# Nanobody substitutions against a DUF1801 domain-containing protein

The starting design is a 126-residue nanobody modelled against a DUF1801 domain-containing protein from Terriglobia. All structures and binding effects here come from prediction, not laboratory testing.

Target sequence: MPAARKAPSKANADFKPVFAALQQILKPYEGRLKAVHDNPDYYYLETHEPTYKNRRMFFAAVRTGRNYVSYHLMPVYGIPELQKSISPALKKRMQGKACFNFTQVDEACFKELAALTKEGFAKFKNIKFI

Starting nanobody: QVQLQESGGGLVQAGGSLTLSCAVSGLTFDDVDMGWFRQAPGKEREFVAAIDSDDGKTYYTDSVKGRFTISRDNAKNTVFLQMNSLKPEDTAVYYCAAIMIFPWGESGSLAFMLYWGQGTQVTVSS

Computed backbone of the complex, before any changes:
């Protein structure tokens, strides 16, 4: 995948490889989770079945924005133990408590995100939100 | 700024009762769902009960249904867990949680954010 440019704040052609790599982290969960958006700039997973308050729960998403491709991982938002395990390198990409922003493919950070996603899925089941 | 403070834990004989309380500050209490979770040694934190901020509907994990009752007092910004017919298996640190629920995207699914208290130990002896 080509390296992303360090250009000033805009979404451009280099974001497609970033989106694809992040989407691949989530693809293994299709089937156990439902993809309710699946297009070139937005991939969104939620639970198949209603859970808390008879509503489906958001799990994770990848979205191409103006300035970044964002990886949203709801278990990190709701489960403090997952935030404490995040490496310094991945923390530099965080915005808020559950959003990780990238302008280029970062294989080390993406491997860490894959591990966080796996642990997040297991912990969501334990707190009965999925 | 958000603070959740549990109280009421302790040592109790099997078959006994305890009432846990949780005082909440730093958020609009009437707008958030409240819940109780617990964590036994060596286990993951698990859901126990929740109470809806709008209609007061309650939710319980199966192992506590009929024995535990969650309630809230919006005038005092306080949530309670009445625990009856306690069993040794109920031994855990009990955590109060504020549960902020909001719609995410256009799908109508929910997202959430949890604020945790410090926990209070409940020990049920045989």
């Amino acid at each position: 995948m080509p390296a992303a440019r360090k250009a000033p704040s805009k979404a451009n052609a280099d974001f497609k490889p970033v989106f694809a790599a992040l989407q691949q982290i989530l693809k293994p969960y299709e089937g156990r989770l439902k993809a309710v958006h699946d297009n070139p700039d937005y991939y969104y997973l939620e639970t198949h079945e209603p859970t808390y308050k008879n509503r489906r729960m958001f799990f994770a998403a990848v979205r191409t924005g103006r300035n970044y491709v964002s990886y949203h991982l709801m278990p990190v938002y709701g489960i403090p133990e997952l935030q404490k395990s995040i490496s310094p390198a991945l923390k530099k990409r965080m915005q808020g408590k559950a959003c990780f922003n990238f302008t280029q493919v970062d294989e080390a950070c993406f491997k860490e995100l894959a591990a966080l996603t796996k642990e997040g899925f297991a912990k969501f089941k334990n707190i009965k939100f999925i | 700024q958000v603070q959740l403070q549990e109280s009421g834990g302790g040592l109790v004989q099997a078959g006994g009762s305890l009432t846990l309380s949780c005082a909440v500050s730093g958020l609009t209490f009437d707008d958030v769902d409240m819940g109780w979770f617990r964590q036994a040694p060596g286990k993951e934190r698990e859901f126990v009960a929740a109470i809806d901020s709008d209609d007061g509907k309650t939710y319980y994990t199966d192992s506590v249904k009929g024995r535990f009752t969650i309630s809230r007092d919006n005038a005092k910004n306080t949530v309670f867990l009445q625990m009856n017919s306690l069993k040794p298996e109920d031994t855990a640190v009990y955590y109060c949680a504020a549960i902020m629920i909001f719609p995410w995207g256009e799908s109508g699914s929910l997202a959430f954010m949890l604020y945790w208290g410090q926990g209070t130990q409940v020990t049920v002896s045989s």

Numbering runs sequentially along each chain, without an antibody scheme. The binder's CDR3 makes most of the contacts, running from target strand residues Y44 and E46, along the R55–F58 loop, to a largely nonpolar patch around M74, Y77 and F129. CDR1 and CDR2 meet target Y52 and K53, while the framework touches target P80, I127 and K128. Each round modifies the incumbent, the best design so far.

## Round 1: S to R at position 109

Binder S109, in CDR3, hydrogen-bonds to target Y44 and E46 and rests against F58. With arginine, the design is expected to be a weaker binder. No reliable pose emerges, perhaps because the long side chain cannot fit where the small hydroxyl sits.

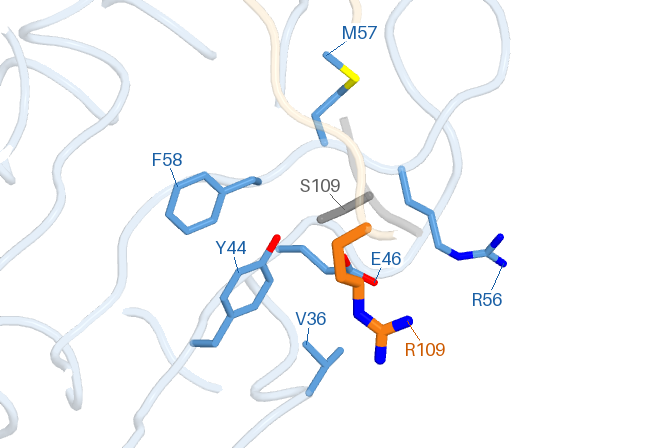
S to R at position 109 near target Y44, E46 and F58, with the old side chain gray, the new one orange and target residues blue. Dashes in these pictures mark polar contacts in a single prediction; the description keeps to bonds found in a majority of the models.

## Round 2: F to I at position 102

F102 in the binder's CDR3 lies against target Y77. Predicted binding is about unchanged. Isoleucine finds no lasting contact, which suggests that the ring's contribution is dispensable.

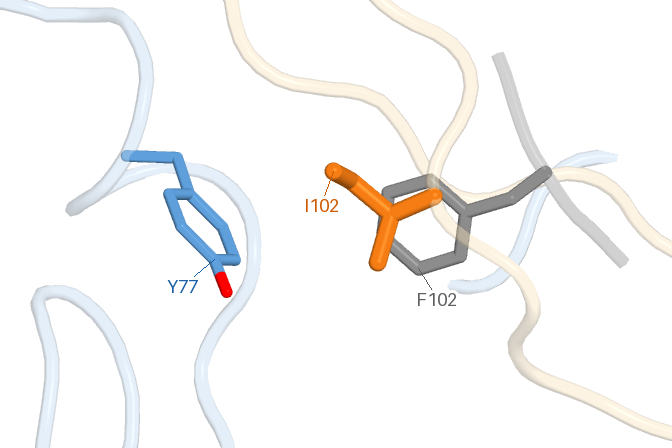
F to I at position 102 beside target Y77.

## Round 3: M to K at position 113

Binder M113, also in CDR3, packs against target Y77. The variant is expected to be a much stronger binder and becomes the incumbent. Lysine keeps that packing and adds a hydrogen bond to the Y77 backbone, while binder L114 gains a backbone bond with target G78. An amine on a long carbon chain probably anchors the loop as methionine cannot.

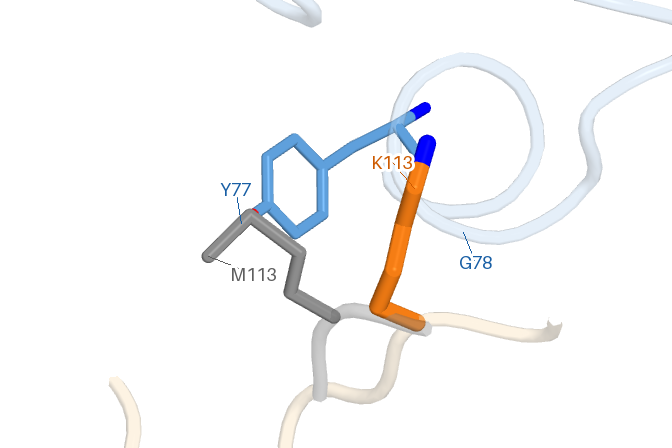
M to K at position 113 with target Y77 and G78.

## Round 4: S to M at position 53, S to H at position 107

Binder S53 in CDR2 grazes target K53, and S107 in CDR3 hydrogen-bonds to target Y44 and R56. Expected strength stays roughly level, so neither substitution is kept. Methionine makes no consistent contact, and histidine trades the hydrogen bonds for packing on target V36, possibly an even exchange.

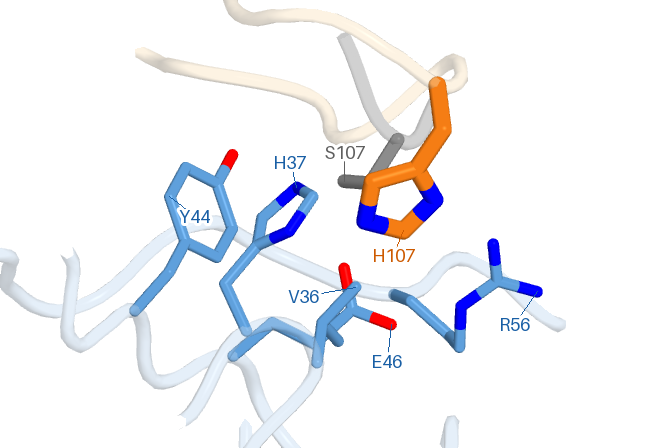
S to H at position 107 among target V36, Y44 and R56.

## Round 5: L to I at position 114

The binder's CDR3 residue L114 bonds backbone to backbone with target G78. A weaker binder is expected from this substitution. Isoleucine retains the bond and reaches target I127, so the contacts do not explain the decline.

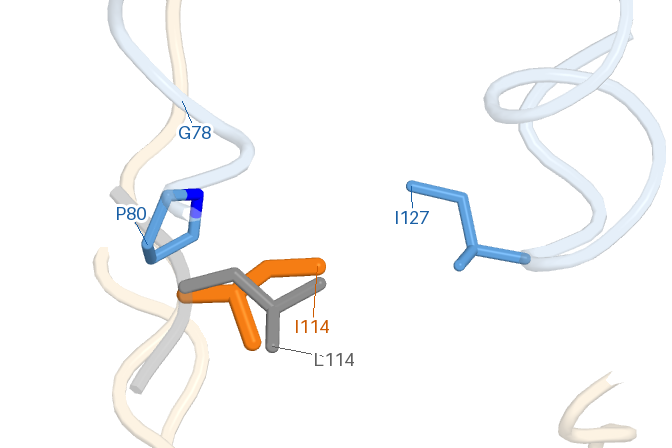
L to I at position 114 near target G78 and I127.

## Round 6: D to I at position 52

Binder D52 in CDR2 forms a salt bridge with target K53. This design is expected to be a stronger binder and takes over as incumbent. Isoleucine packs against target Y52 and K53, and binder D33 gains a salt bridge with target R55. Covering the tyrosine ring and lysine's carbon chain may be worth more than the original charge pair.

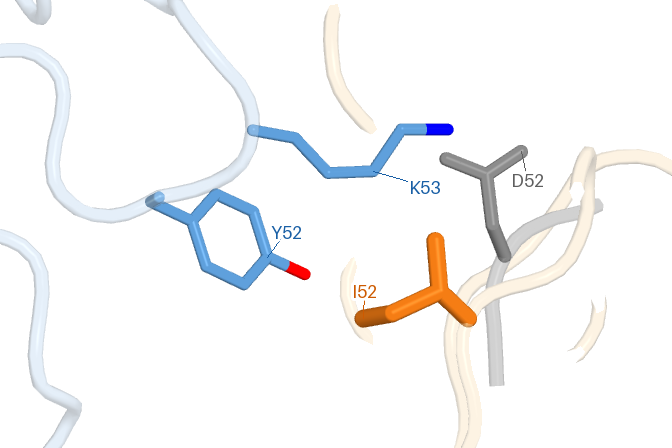
D to I at position 52 with target Y52 and K53.

## Round 7: E to N at position 106

E106 in the binder's CDR3 only brushes target R63. The prediction hardly moves. Asparagine holds no steady contact, and the lost charge apparently matters little in this incumbent.

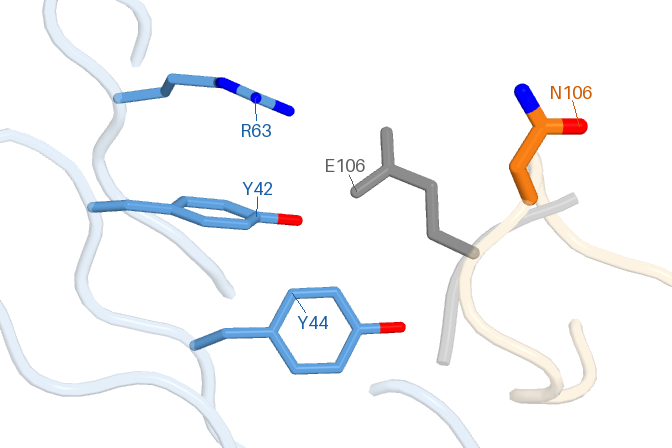
E to N at position 106 near target Y42, Y44 and R63.

## Round 8: L to W at position 114

Binder L114 still has its backbone bond to target G78. Tryptophan is expected to make a much weaker binder. It keeps the bond and packs on target I127 and F129, but binder F112 loses I127 and binder R45 loses its bond to target N126. The bulky ring may displace its neighbours.

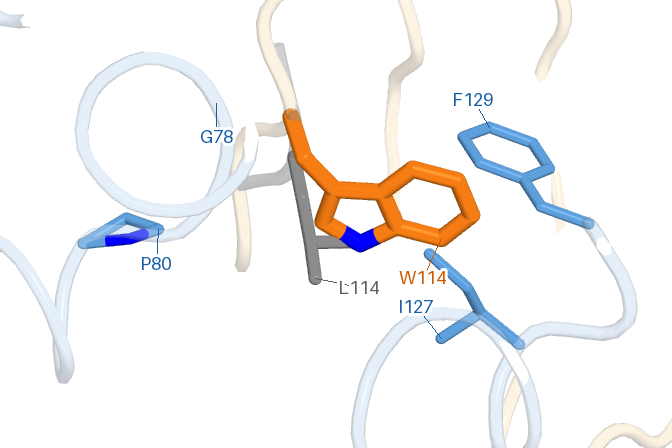
L to W at position 114 with target G78, I127 and F129.

## Round 9: S to L at position 109

Binder S109 hydrogen-bonds to target Y44 and E46 and packs against Y44 and F58. The result is expected to be a weaker binder. Leucine retains only the Y44 packing, and binder L110 loses its backbone bond with target R56. This polar spot seems to need a small hydrogen-bonding group.

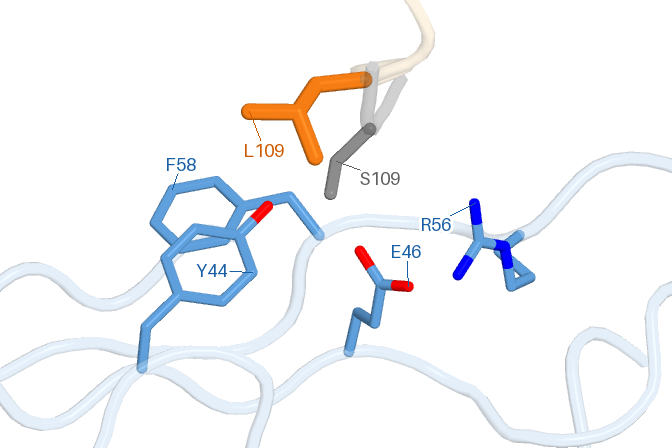
S to L at position 109 near target Y44, E46 and R56.

## Round 10: G to I at position 108, S to R at position 109

In CDR3, binder G108 lightly touches target R56, while S109 bonds to target Y44 and E46. Together the substitutions are expected to yield a weaker binder. Isoleucine finds no stable partner. Arginine bonds to target Y42 instead and sits near the like-charged R63, a plausible cost, though glycine's loss could also contribute.

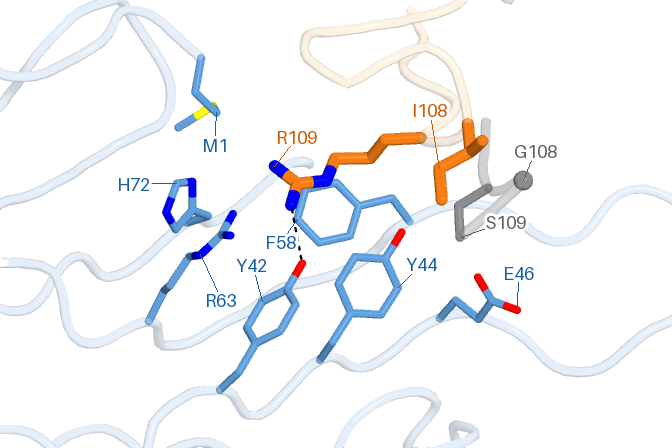
G to I at position 108 and S to R at position 109 near target Y42, Y44, E46 and R63.

## Round 11: L to I at position 114

This substitution returns in the incumbent carrying I52, where binder L114 bonds to the backbone of target G78. Again a weaker binder is expected. Isoleucine keeps that bond and touches target I127, while binder I101 loses target M57. The cause is unclear, though branching near the backbone might strain the loop.

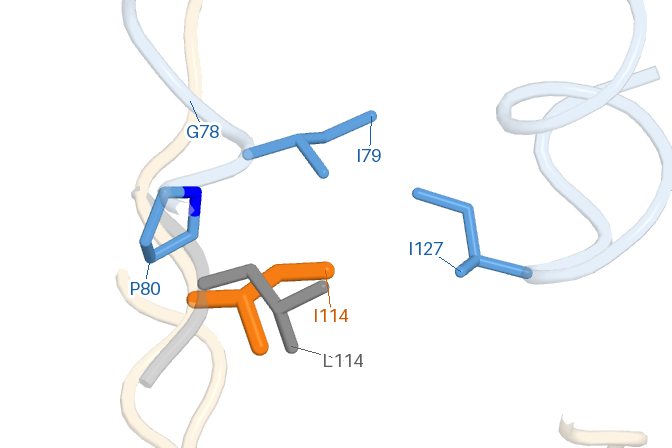
L to I at position 114 beside target G78, I79 and I127.

## Round 12: K to M at position 113, L to V at position 114

Binder K113 packs on target Y77 and bonds to its backbone, and L114 bonds to target G78. The pair is expected to give a much weaker binder. The model finds no dependable pose. Undoing round 3 probably hurts, but valine's share cannot be separated.

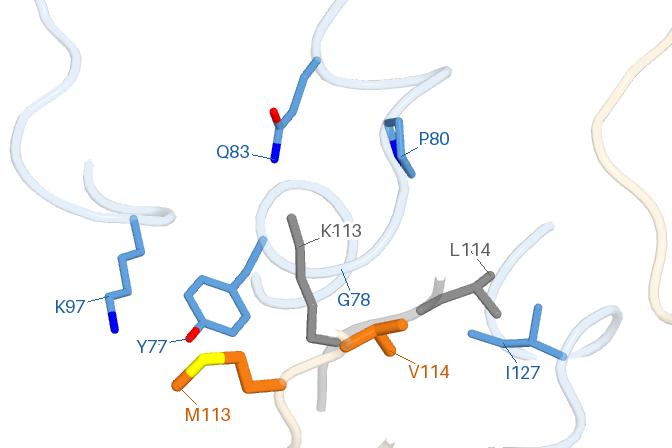
K to M at position 113 and L to V at position 114 near target Y77 and G78.

## Round 13: F to T at position 112, L to R at position 114

Binder F112, in CDR3, nestles among target M57, M74, G78, I79, F124, I127 and F129, and L114 bonds to target G78. This variant is expected to be a far weaker binder. Its placement is uncertain. Threonine would underfill the nonpolar pocket and arginine would add charge beside it, so either could be responsible.

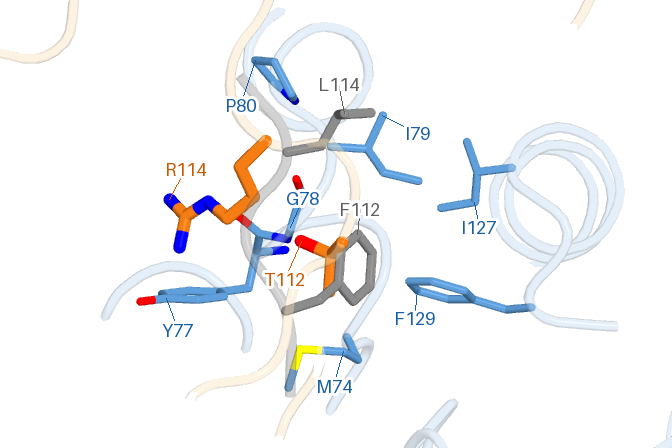
F to T at position 112 and L to R at position 114, overlaid on the earlier design's pose, near target M74, G78 and F129.

## Round 14: E to L at position 106

Binder E106 has just its marginal contact with target R63. The design is expected to be neither a stronger nor a weaker binder. Like asparagine, leucine settles on no target residue, suggesting a tolerant position here.

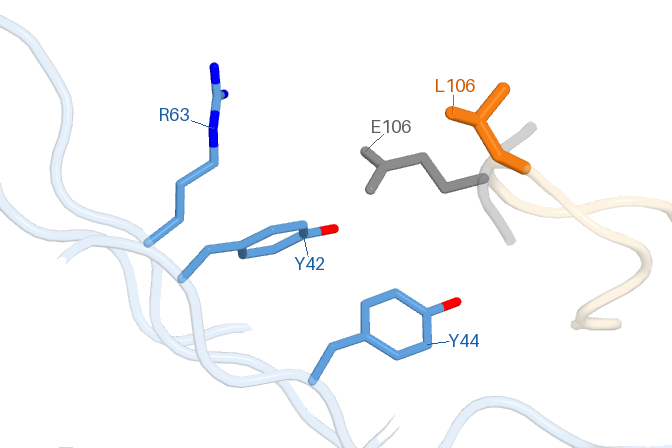
E to L at position 106 near target Y42, Y44 and R63.

## Round 15: I to L at position 52, S to R at position 109

Binder I52 rests on target Y52 and K53, and S109 bonds to target Y44 and E46. The expectation is a weaker binder. Leucine keeps only target Y52, while arginine packs on Y44 without either hydrogen bond. Round 1 makes arginine the likelier cause, but leucine is untested alone.

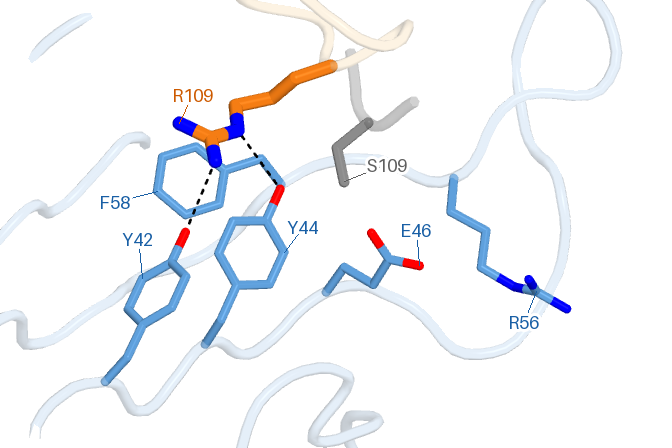
S to R at position 109 with target Y44, E46 and R56.

## Round 16: W to S at position 104, S to T at position 107

In CDR3, binder W104 packs on target F58 and M74, while S107 touches target Y44 and has a backbone hydrogen bond with R56. The combination is expected to be a stronger binder and becomes the incumbent. S104 hydrogen-bonds to target Y44 and still touches F58, and T107 keeps the R56 bond. Binder E106 now bonds to target H37 and packs on Y42 and Y44. The loop may settle closer to the strands, though neither substitution can be credited alone.

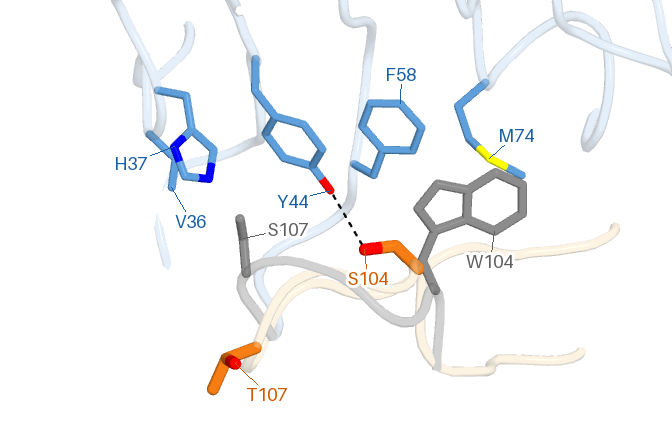
W to S at position 104 and S to T at position 107 near target H37, Y44 and F58.

## Round 17: S to R at position 109, F to S at position 112

Binder S109 bonds to target Y44 and E46, and F112 fills the pocket around target M74 and F129. A much weaker binder is expected. No trustworthy pose results, plausibly because a polar anchor and a hydrophobic anchor disappear together.

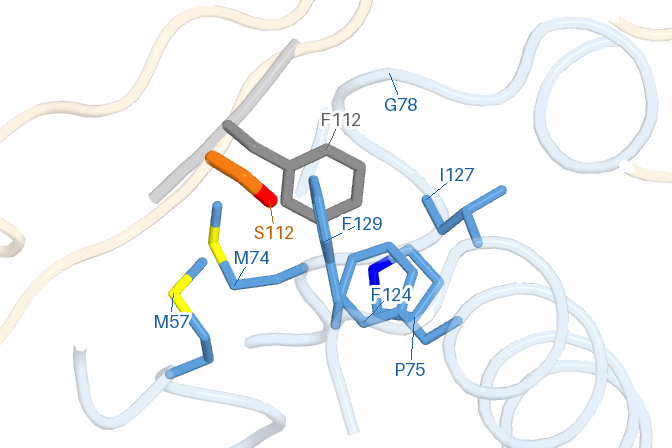
F to S at position 112 among target M57, M74, F124 and F129.

## The final design and what the target wants

The best design comes from round 16 and carries I52, S104, T107 and K113. It has a confidently modelled interface and is expected to be a much stronger binder than the start.

Final nanobody: QVQLQESGGGLVQAGGSLTLSCAVSGLTFDDVDMGWFRQAPGKEREFVAAIISDDGKTYYTDSVKGRFTISRDNAKNTVFLQMNSLKPEDTAVYYCAAIMIFPSGETGSLAFKLYWGQGTQVTVSS

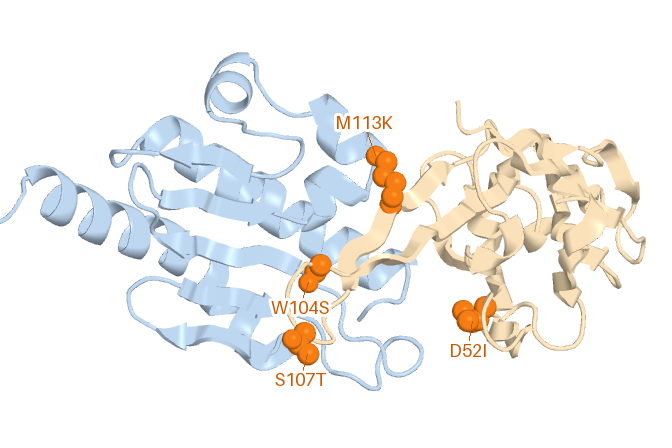
The final complex, with the target pale blue, the binder pale orange and side chains differing from the start as orange spheres.

The predictions favor a CDR3 with lysine at 113 to reach the backbone of target Y77, and serine at 109 to bond with target Y44 and E46. Between them, binder L110 pairs with the backbone of target R56 and F58, and F112 fills the nonpolar pocket. A large hydrophobic residue looks important at 112, although it is only replaced alongside other substitutions.

Elsewhere on the binder, the predictions prefer isoleucine to aspartate at 52, against target Y52, and favor serine at 104 with threonine at 107 as a pair. Positions 102 and 106 appear tolerant, but the tests at 106 precede its new contacts with the target's strands.

The modelled results argue against arginine or leucine at 109, small polar residues at 112, and replacing leucine at 114, where extra packing on target I127 accompanies weaker predicted binding.